# A nanobody against a bacterial DNA repair methyltransferase

The nanobody covers a patch of helices, loops and a little strand on bacterial methylated-DNA--protein-cysteine methyltransferase, where hydrophobic side chains lie among amides and acids. All structures and binding outcomes here are computed predictions, with no affinity measurements behind them.

Target sequence: MKKQNNQPWYFNTFATQACDVTLVGSDEGLHILHLETGEGKKDGFIIEQDWIEDNARFSDVKQQLIEYFSGSRQDFDLSTPLAPIGTPFQQSVWHALNQIQTGSTCRYMDIANQIHNPKAVRAVGAAIGKNPIPVIIPCHRVVGANGSLTGFAHGIPMKQTLLNLEGVSF

Starting nanobody: QVQLQESGGGLVQAGGSLRLSCAASGSISSRYVMTWYRQAPGKQREWVATMFMRGRALYASSVEGRFTLSRDNAKNTVYLQMNSLKPEDTAVYYCNLAQSDDEYWGQGTQVTVSS

Computed backbone of the complex, before any changes:
């Protein structure tokens, strides 16, 4: 969905060793990272007709994702700003996700505590599932109370893959 | 639901080769992903390799270049060809099938690499 009277949105689609990836954003930065897995609640992603294909945009994100999915990179050092779109509550959850280091996991309650709203665990889970920039904003590092993977917006196989690439035993 | 049958484990000398198989049966989607893990005594289970659709494969750095995945879609079977085996590869190897929100595990097959 394109915002009214705003700058144009651009997209760049490329292959990685795990799946095809589409990056979408504007001059403000990256808005969407879509993993084309064919699984999960984000299956059926559609590139809007008024988005402009620009294969030179977000080139640092593209390169680092290719390296990540090849196993040669585990952390991101991007010059492209991240500009995920969401409510203030969603933004607080996504910011908390960024504190989880590569190779580590945490529980949904840990995120609720970090945003100082421990009674909001279900709402935290919903916000995690709405993360528009997975991998880079590490929603895959949140697991269930017993260590179960519990779900992922792009399907359990991709969540396993991200954790495996980061050396997490589960 | 889904049943996994592993085969191909055994005893082999260092430098040798083995081929593991994981055959899946039951209610299998067209988009399942198969993963090999291994666990040596006293160690945590570790990821070995993952086979995606369209023949894309990922390997842990410890096995890349020595292990190769392949898939027979008609048989719903994934193979792990293990070459240049080292004593450090000794472990129980488990296959895992994941689809949508489900995952399934095989019982494991022992691989022993003697020096």
């Amino acid at each position: 969905m394109k915002k009214q009277n705003n700058q144009p949105w651009y997209f760049n689609t490329f292959a990685t060793q795990a799946c095809d990836v589409t990056l979408v954003g504007s001059d403000e930065g990256l808005h969407i990272l879509h993993l084309e897995t064919g699984e999960g609640k984000k299956d059926g992603f559609i590139i809007e007709q008024d988005w402009i294909e620009d294969n030179a945009r977000f080139s640092d994100v593209k390169q680092q994702l290719i390296e990540y999915f090849s196993g040669s990179r585990q952390d991101f050092d991007l010059s492209t700003p991240l500009a995920p779109i969401g409510t203030p509550f969603q933004q607080s959850v996504w910011h908390a996700l960024n504190q989880i280091q590569t190779g580590s996991t945490c529980r949904y309650m840990d995120i609720a505590n970090q945003i100082h709203n421990p009674k909001a665990v279900r709402a935290v889970g919903a916000a995690i599932g709405k993360n528009p920039i997975p991998v880079i904003i590490p929603c895959h590092r949140v697991v269930g109370a017993n260590g179960s993977l519990t779900g992922f917006a792009h399907g359990i196989p991709m969540k396993q893959t991200l954790l495996n690439l980061e050396g997490v035993s589960f | 639901q889904v049943q996994l049958q592993e085969s191909g484990g055994g005893l082999v000398q260092a430098g040798g080769s083995l081929r593991l198989s994981c055959a899946a049966s039951g209610s299998i989607s067209s988009r399942y992903v198969m993963t090999w893990y291994r666990q040596a005594p006293g160690k945590q289970r570790e990821w070995v390799a993952t086979m995606f659709m369209r023949g894309r494969a990922l390997y842990a750095s410890s096995v890349e270049g020595r292990f190769t995945l392949s898939r027979d879609n008609a048989k719903n079977t994934v193979y792990l060809q293990m070459n240049s085996l080292k004593p450090e590869d000794t472990a129980v190897y488990y296959c895992n099938l994941a689809q949508s929100d489900d995952e399934y595990w095989g019982q494991g097959t022992q691989v022993t690499v003697s020096s």

Numbering is sequential along each chain, without an antibody scheme. The nanobody's binding loops CDR1 and CDR3 meet target Glu39 and Pro157, while CDR2 covers target Thr16 to Asp20. Its framework rests on target Asn164, Leu165 and Ser169. Each variant is compared with the working design, the best so far.

## The binding loops and the helical surface

The first variant changes phenylalanine 52 to leucine and serine 100 to lysine. Predicted affinity is lower. In CDR2, the smaller leucine keeps target Ala18 but loses Thr161, while the CDR3 lysine gives up serine's hydrogen bonds to target Glu39. Either replacement could be responsible, and neither is kept.

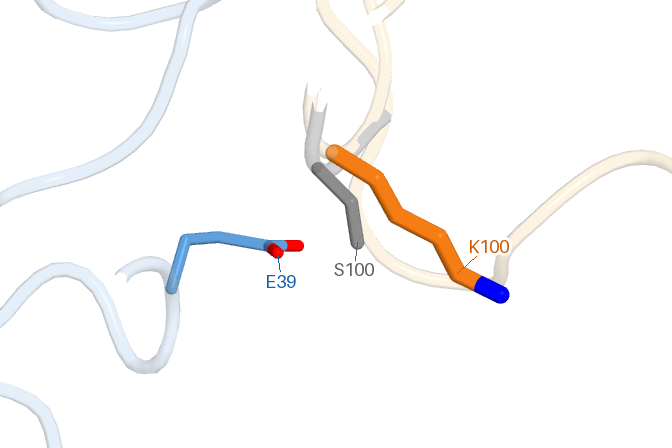
Serine 100 to lysine near target Glu39, with the old side chain gray, the new one orange and target residues blue. Only one of the repeated predictions is pictured each time, with dashes for its possible hydrogen bonds; the text follows the consensus of the predictions, so the two can differ.

Changing arginine 31 to tyrosine, asparagine 96 to tryptophan and glutamine 99 to arginine gives a predicted loss. Tyr31 finds no steady partner, and Arg99 only grazes the target. Trp96 lies against target Pro157 and Gln160, but binder positions 96 and 103 both lose hydrogen bonds to that glutamine, suggesting that the bulky ring disturbs CDR3.

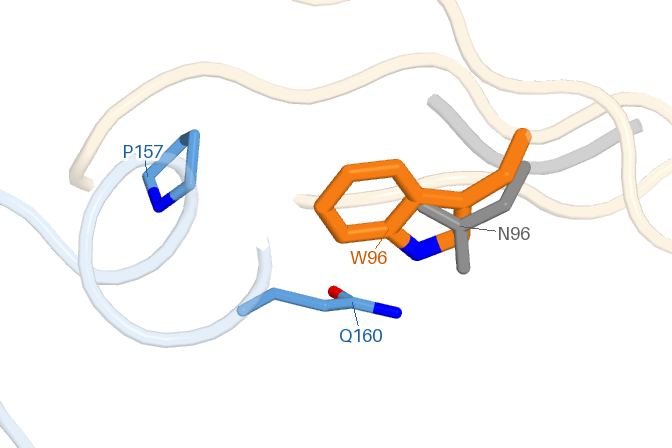
Asparagine 96 to tryptophan beside target Pro157 and Gln160.

The next variant changes arginine 31 to serine, alanine 57 to threonine and glutamate 103 to leucine. It is predicted to improve binding. In CDR1, Ser31 hydrogen-bonds to target Glu39, where arginine only packed. In CDR3, Leu103 trades a hydrogen bond to target Gln160 for hydrophobic contact with target Leu149 and Ile156, and the binder's Tyr37 now bonds to that glutamine. Thr57 remains peripheral. Their contributions cannot be separated, and all three enter the working design.

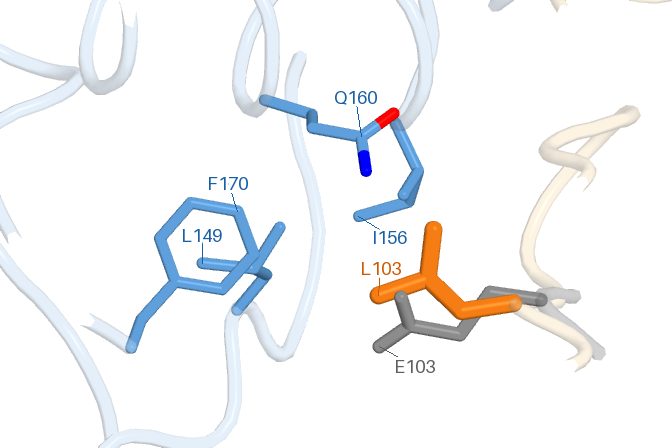
Glutamate 103 to leucine among target Leu149, Ile156, Gln160 and Phe170.

Valine 33 to leucine with leucine 58 to arginine brings a large predicted loss. The original side chains rest on target Pro157 and on target Gln17 and Leu165, respectively. Extra bulk or charge may fit poorly there, but the variant cannot be placed reliably, so its contacts are unknown.

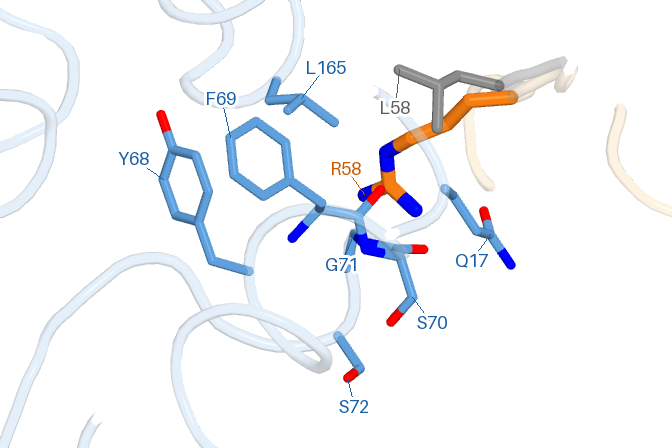
Leucine 58 to arginine, laid onto the earlier pose near target Gln17, Phe69 and Leu165.

With threonine 35 to aspartate, phenylalanine 52 to tyrosine and leucine 103 to alanine, predicted affinity is much lower. Asp35 gains a hydrogen bond to target Gln160, and Tyr52 exchanges target Thr161 for Met158. Ala103 no longer reaches target Leu149 and Ile156. Lost packing and the cost of burying polar groups may outweigh the new bond.

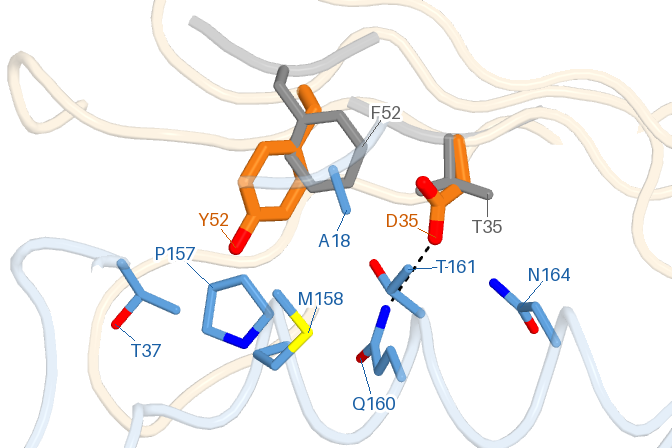
Phenylalanine 52 to tyrosine and threonine 35 to aspartate, with target Ala18, Met158, Gln160 and Thr161.

## CDR1 and CDR3

Isoleucine 28 to valine is predicted to be harmless, leaving binding about the same. Neither side chain at this CDR1 position holds a steady contact with the target. The working design keeps isoleucine.

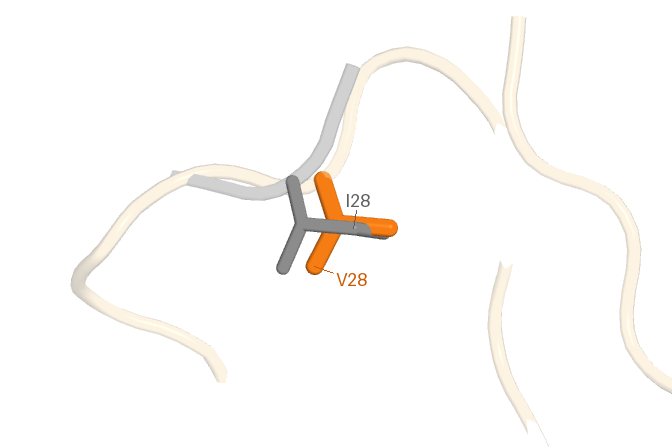
Isoleucine 28 to valine, with no target residue close enough to draw.

Pairing threonine 57 to alanine with alanine 98 to leucine is predicted to impair binding severely. The small Ala98 sits against target Pro157, where leucine may lack room. No dependable model of the complex emerges to confirm this.

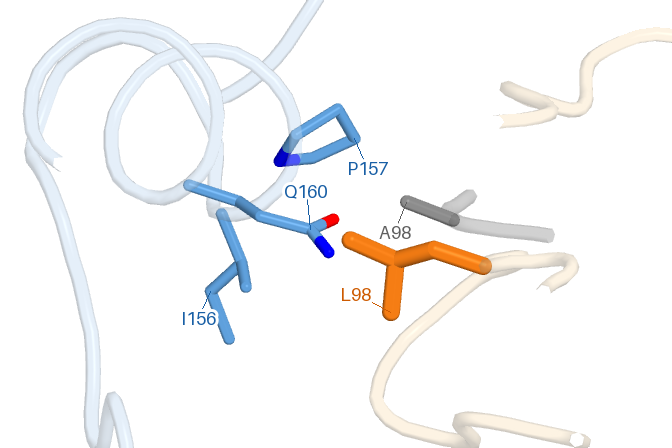
Alanine 98 to leucine beside target Ile156, Pro157 and Gln160.

## CDR2 and the edge of CDR3

Arginine 56 to leucine, asparagine 96 to glutamine and serine 100 to asparagine together are predicted to be very harmful. Arg56 forms a salt bridge with target Asp20 and hydrogen bonds to the backbone of target Thr16 and Cys19. Leucine can do neither and simply rests on target Gln17. Gln96 preserves the bond to target Gln160 and Asn100 stays marginal, making the missing arginine the likeliest cause.

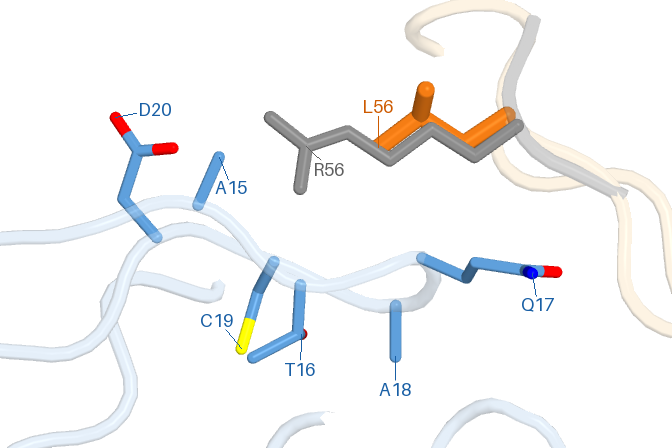
Arginine 56 to leucine along target Ala15 to Asp20.

Another variant combines phenylalanine 52 to leucine, leucine 58 to tyrosine and serine 100 to lysine. The predicted loss is large. Leu52 keeps the old partners, while Tyr58 and Lys100 gain hydrogen bonds to the backbone of target Phe69 and Ile156, respectively. However, the binder's Trp47 loses target Leu165, and its Arg56 loses target Thr16. New bonds may come at the expense of neighboring contacts.

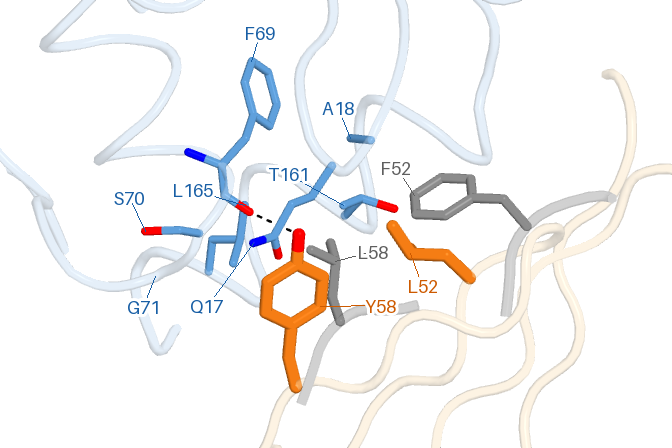
Leucine 58 to tyrosine and phenylalanine 52 to leucine, with target Ala18, Phe69, Thr161 and Leu165.

Phenylalanine 52 to leucine with serine 100 to isoleucine lowers predicted affinity. Leu52 loses target Thr161, and the binder's Arg56 loses its bond to target Cys19. Ile100 only skims the surface, so the missing aromatic ring is a plausible cause.

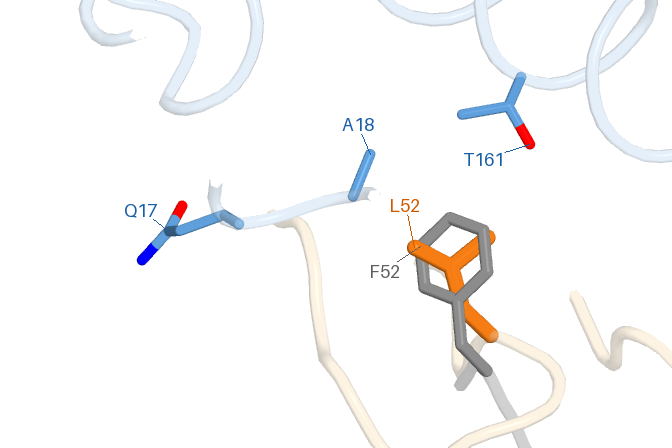
Phenylalanine 52 to leucine near target Gln17, Ala18 and Thr161.

Glycine 55 to aspartate with serine 100 to lysine yields a predicted gain. Their own contacts do not explain it: position 55 still has no steady partner, and position 100 still only brushes the target. Nearby, the binder's Phe52 exchanges target Thr161 for Pro157 and Met158, and its Met53 reaches target Glu39, suggesting an indirect effect. Both replacements join the working design.

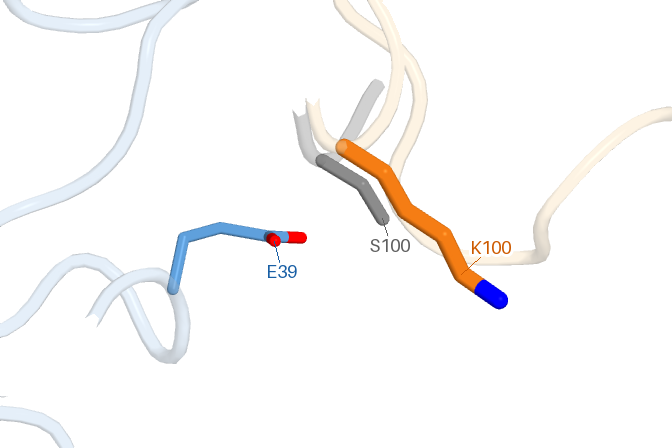
Serine 100 to lysine beside target Glu39.

Changing phenylalanine 52 to valine, arginine 56 to leucine and threonine 57 to asparagine is predicted to impair binding. The nanobody shifts, and Val52 meets target Thr161 in place of the ring's broader hydrophobic patch. Leu56 forfeits the salt bridge to target Asp20, and Asn57 loses a backbone hydrogen bond to target Gln17. CDR2 appears less well anchored.

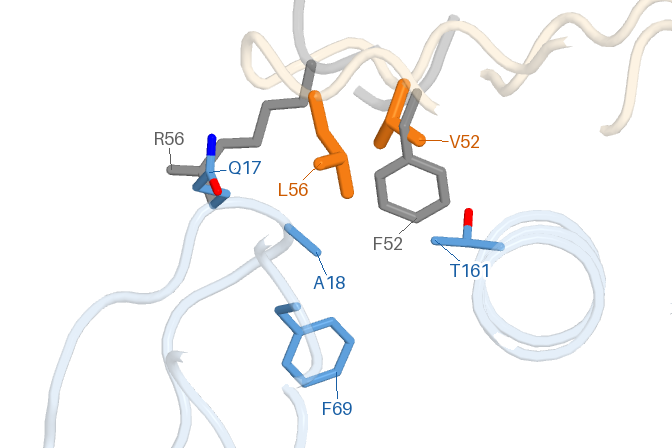
Arginine 56 to leucine and phenylalanine 52 to valine, with the old binder laid onto the new pose near target Gln17, Ala18, Phe69 and Thr161.

Methionine 53 to phenylalanine, on its own, is predicted to be helpful. The ring keeps methionine's contacts with target Glu39 and Pro157 and adds target Thr37, which the binder's Phe52 now also reaches. A broad, rigid side chain may fill this surface better, even though the binder's Leu103 loses target Ile156. The replacement is carried forward.

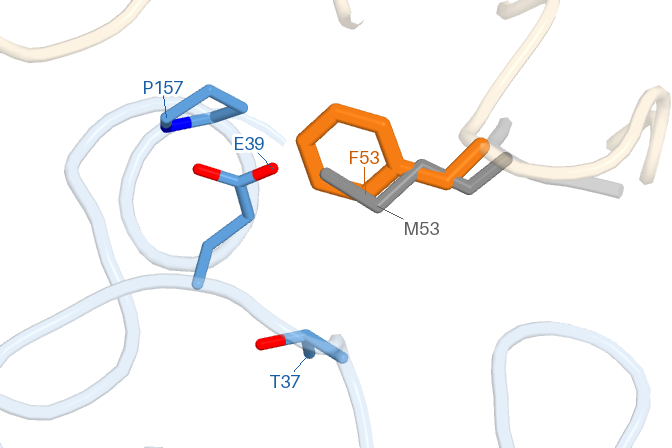
Methionine 53 to phenylalanine among target Thr37, Glu39 and Pro157.

Threonine 57 to alanine with aspartate 101 to glutamate leaves predicted affinity essentially unchanged. Position 57 bonds to target Gln17 through its backbone, which alanine preserves, and position 101 makes only glancing contact either way. This tolerance points to Leu98 as the likelier problem in the earlier variant containing Ala57. Neither replacement is adopted.

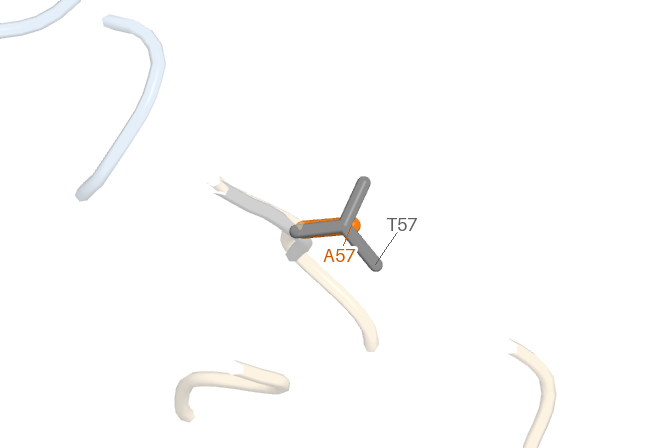
Threonine 57 to alanine, with no target residue near enough to show.

Combining phenylalanine 52 to tyrosine, asparagine 96 to glutamate and lysine 100 to tyrosine produces a large predicted loss. Tyr52 loses target Thr37, but Glu96 still bonds to target Gln160 and Tyr100 remains peripheral. These modest changes do not explain so large an effect, although burying a hydroxyl or a charge may contribute.

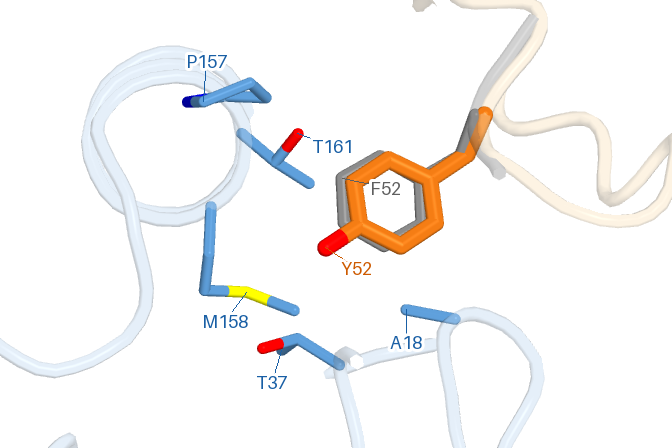
Phenylalanine 52 to tyrosine among target Ala18, Thr37, Pro157, Met158 and Thr161.

## The whole interface

The best design carries arginine 31 to serine, methionine 53 to phenylalanine, glycine 55 to aspartate, alanine 57 to threonine, serine 100 to lysine and glutamate 103 to leucine. Its predicted affinity is much higher than the starting nanobody's, and its interface is modelled with confidence.

Final nanobody: QVQLQESGGGLVQAGGSLRLSCAASGSISSSYVMTWYRQAPGKQREWVATMFFRDRTLYASSVEGRFTLSRDNAKNTVYLQMNSLKPEDTAVYYCNLAQKDDLYWGQGTQVTVSS

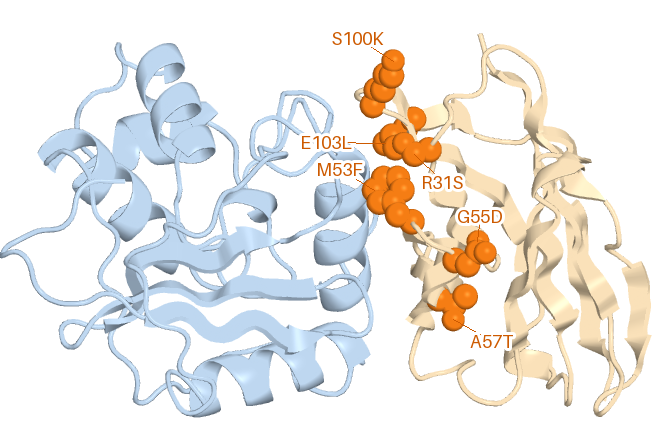
The final complex, with the target pale blue, the binder pale orange and side chains that differ from the start as orange spheres.

The predictions favor phenylalanines at binder positions 52 and 53, together covering target Ala18, Thr37, Pro157 and Met158. Around them, they favor matched polar groups: Arg56 for target Asp20, Ser31 for target Glu39, and Asn96 and Tyr37 for target Gln160. Compact Val33 and Ala98 suit target Pro157, hydrophobic Trp47 and Leu58 cover target Leu165, and framework Gln44 and Arg45 hold the end of the target chain. Leu103, Asp55 and Lys100 belong to favorable combinations but are not principal contacts in the final model. Binder positions 28, 57 and 101 appear to tolerate conservative replacements.

The predictions argue against enlarging the binder's Val33, Leu58 or Ala98, and against replacing its Phe52, Arg56 or Asn96. Every variant that does so shows a predicted loss, although always alongside other replacements.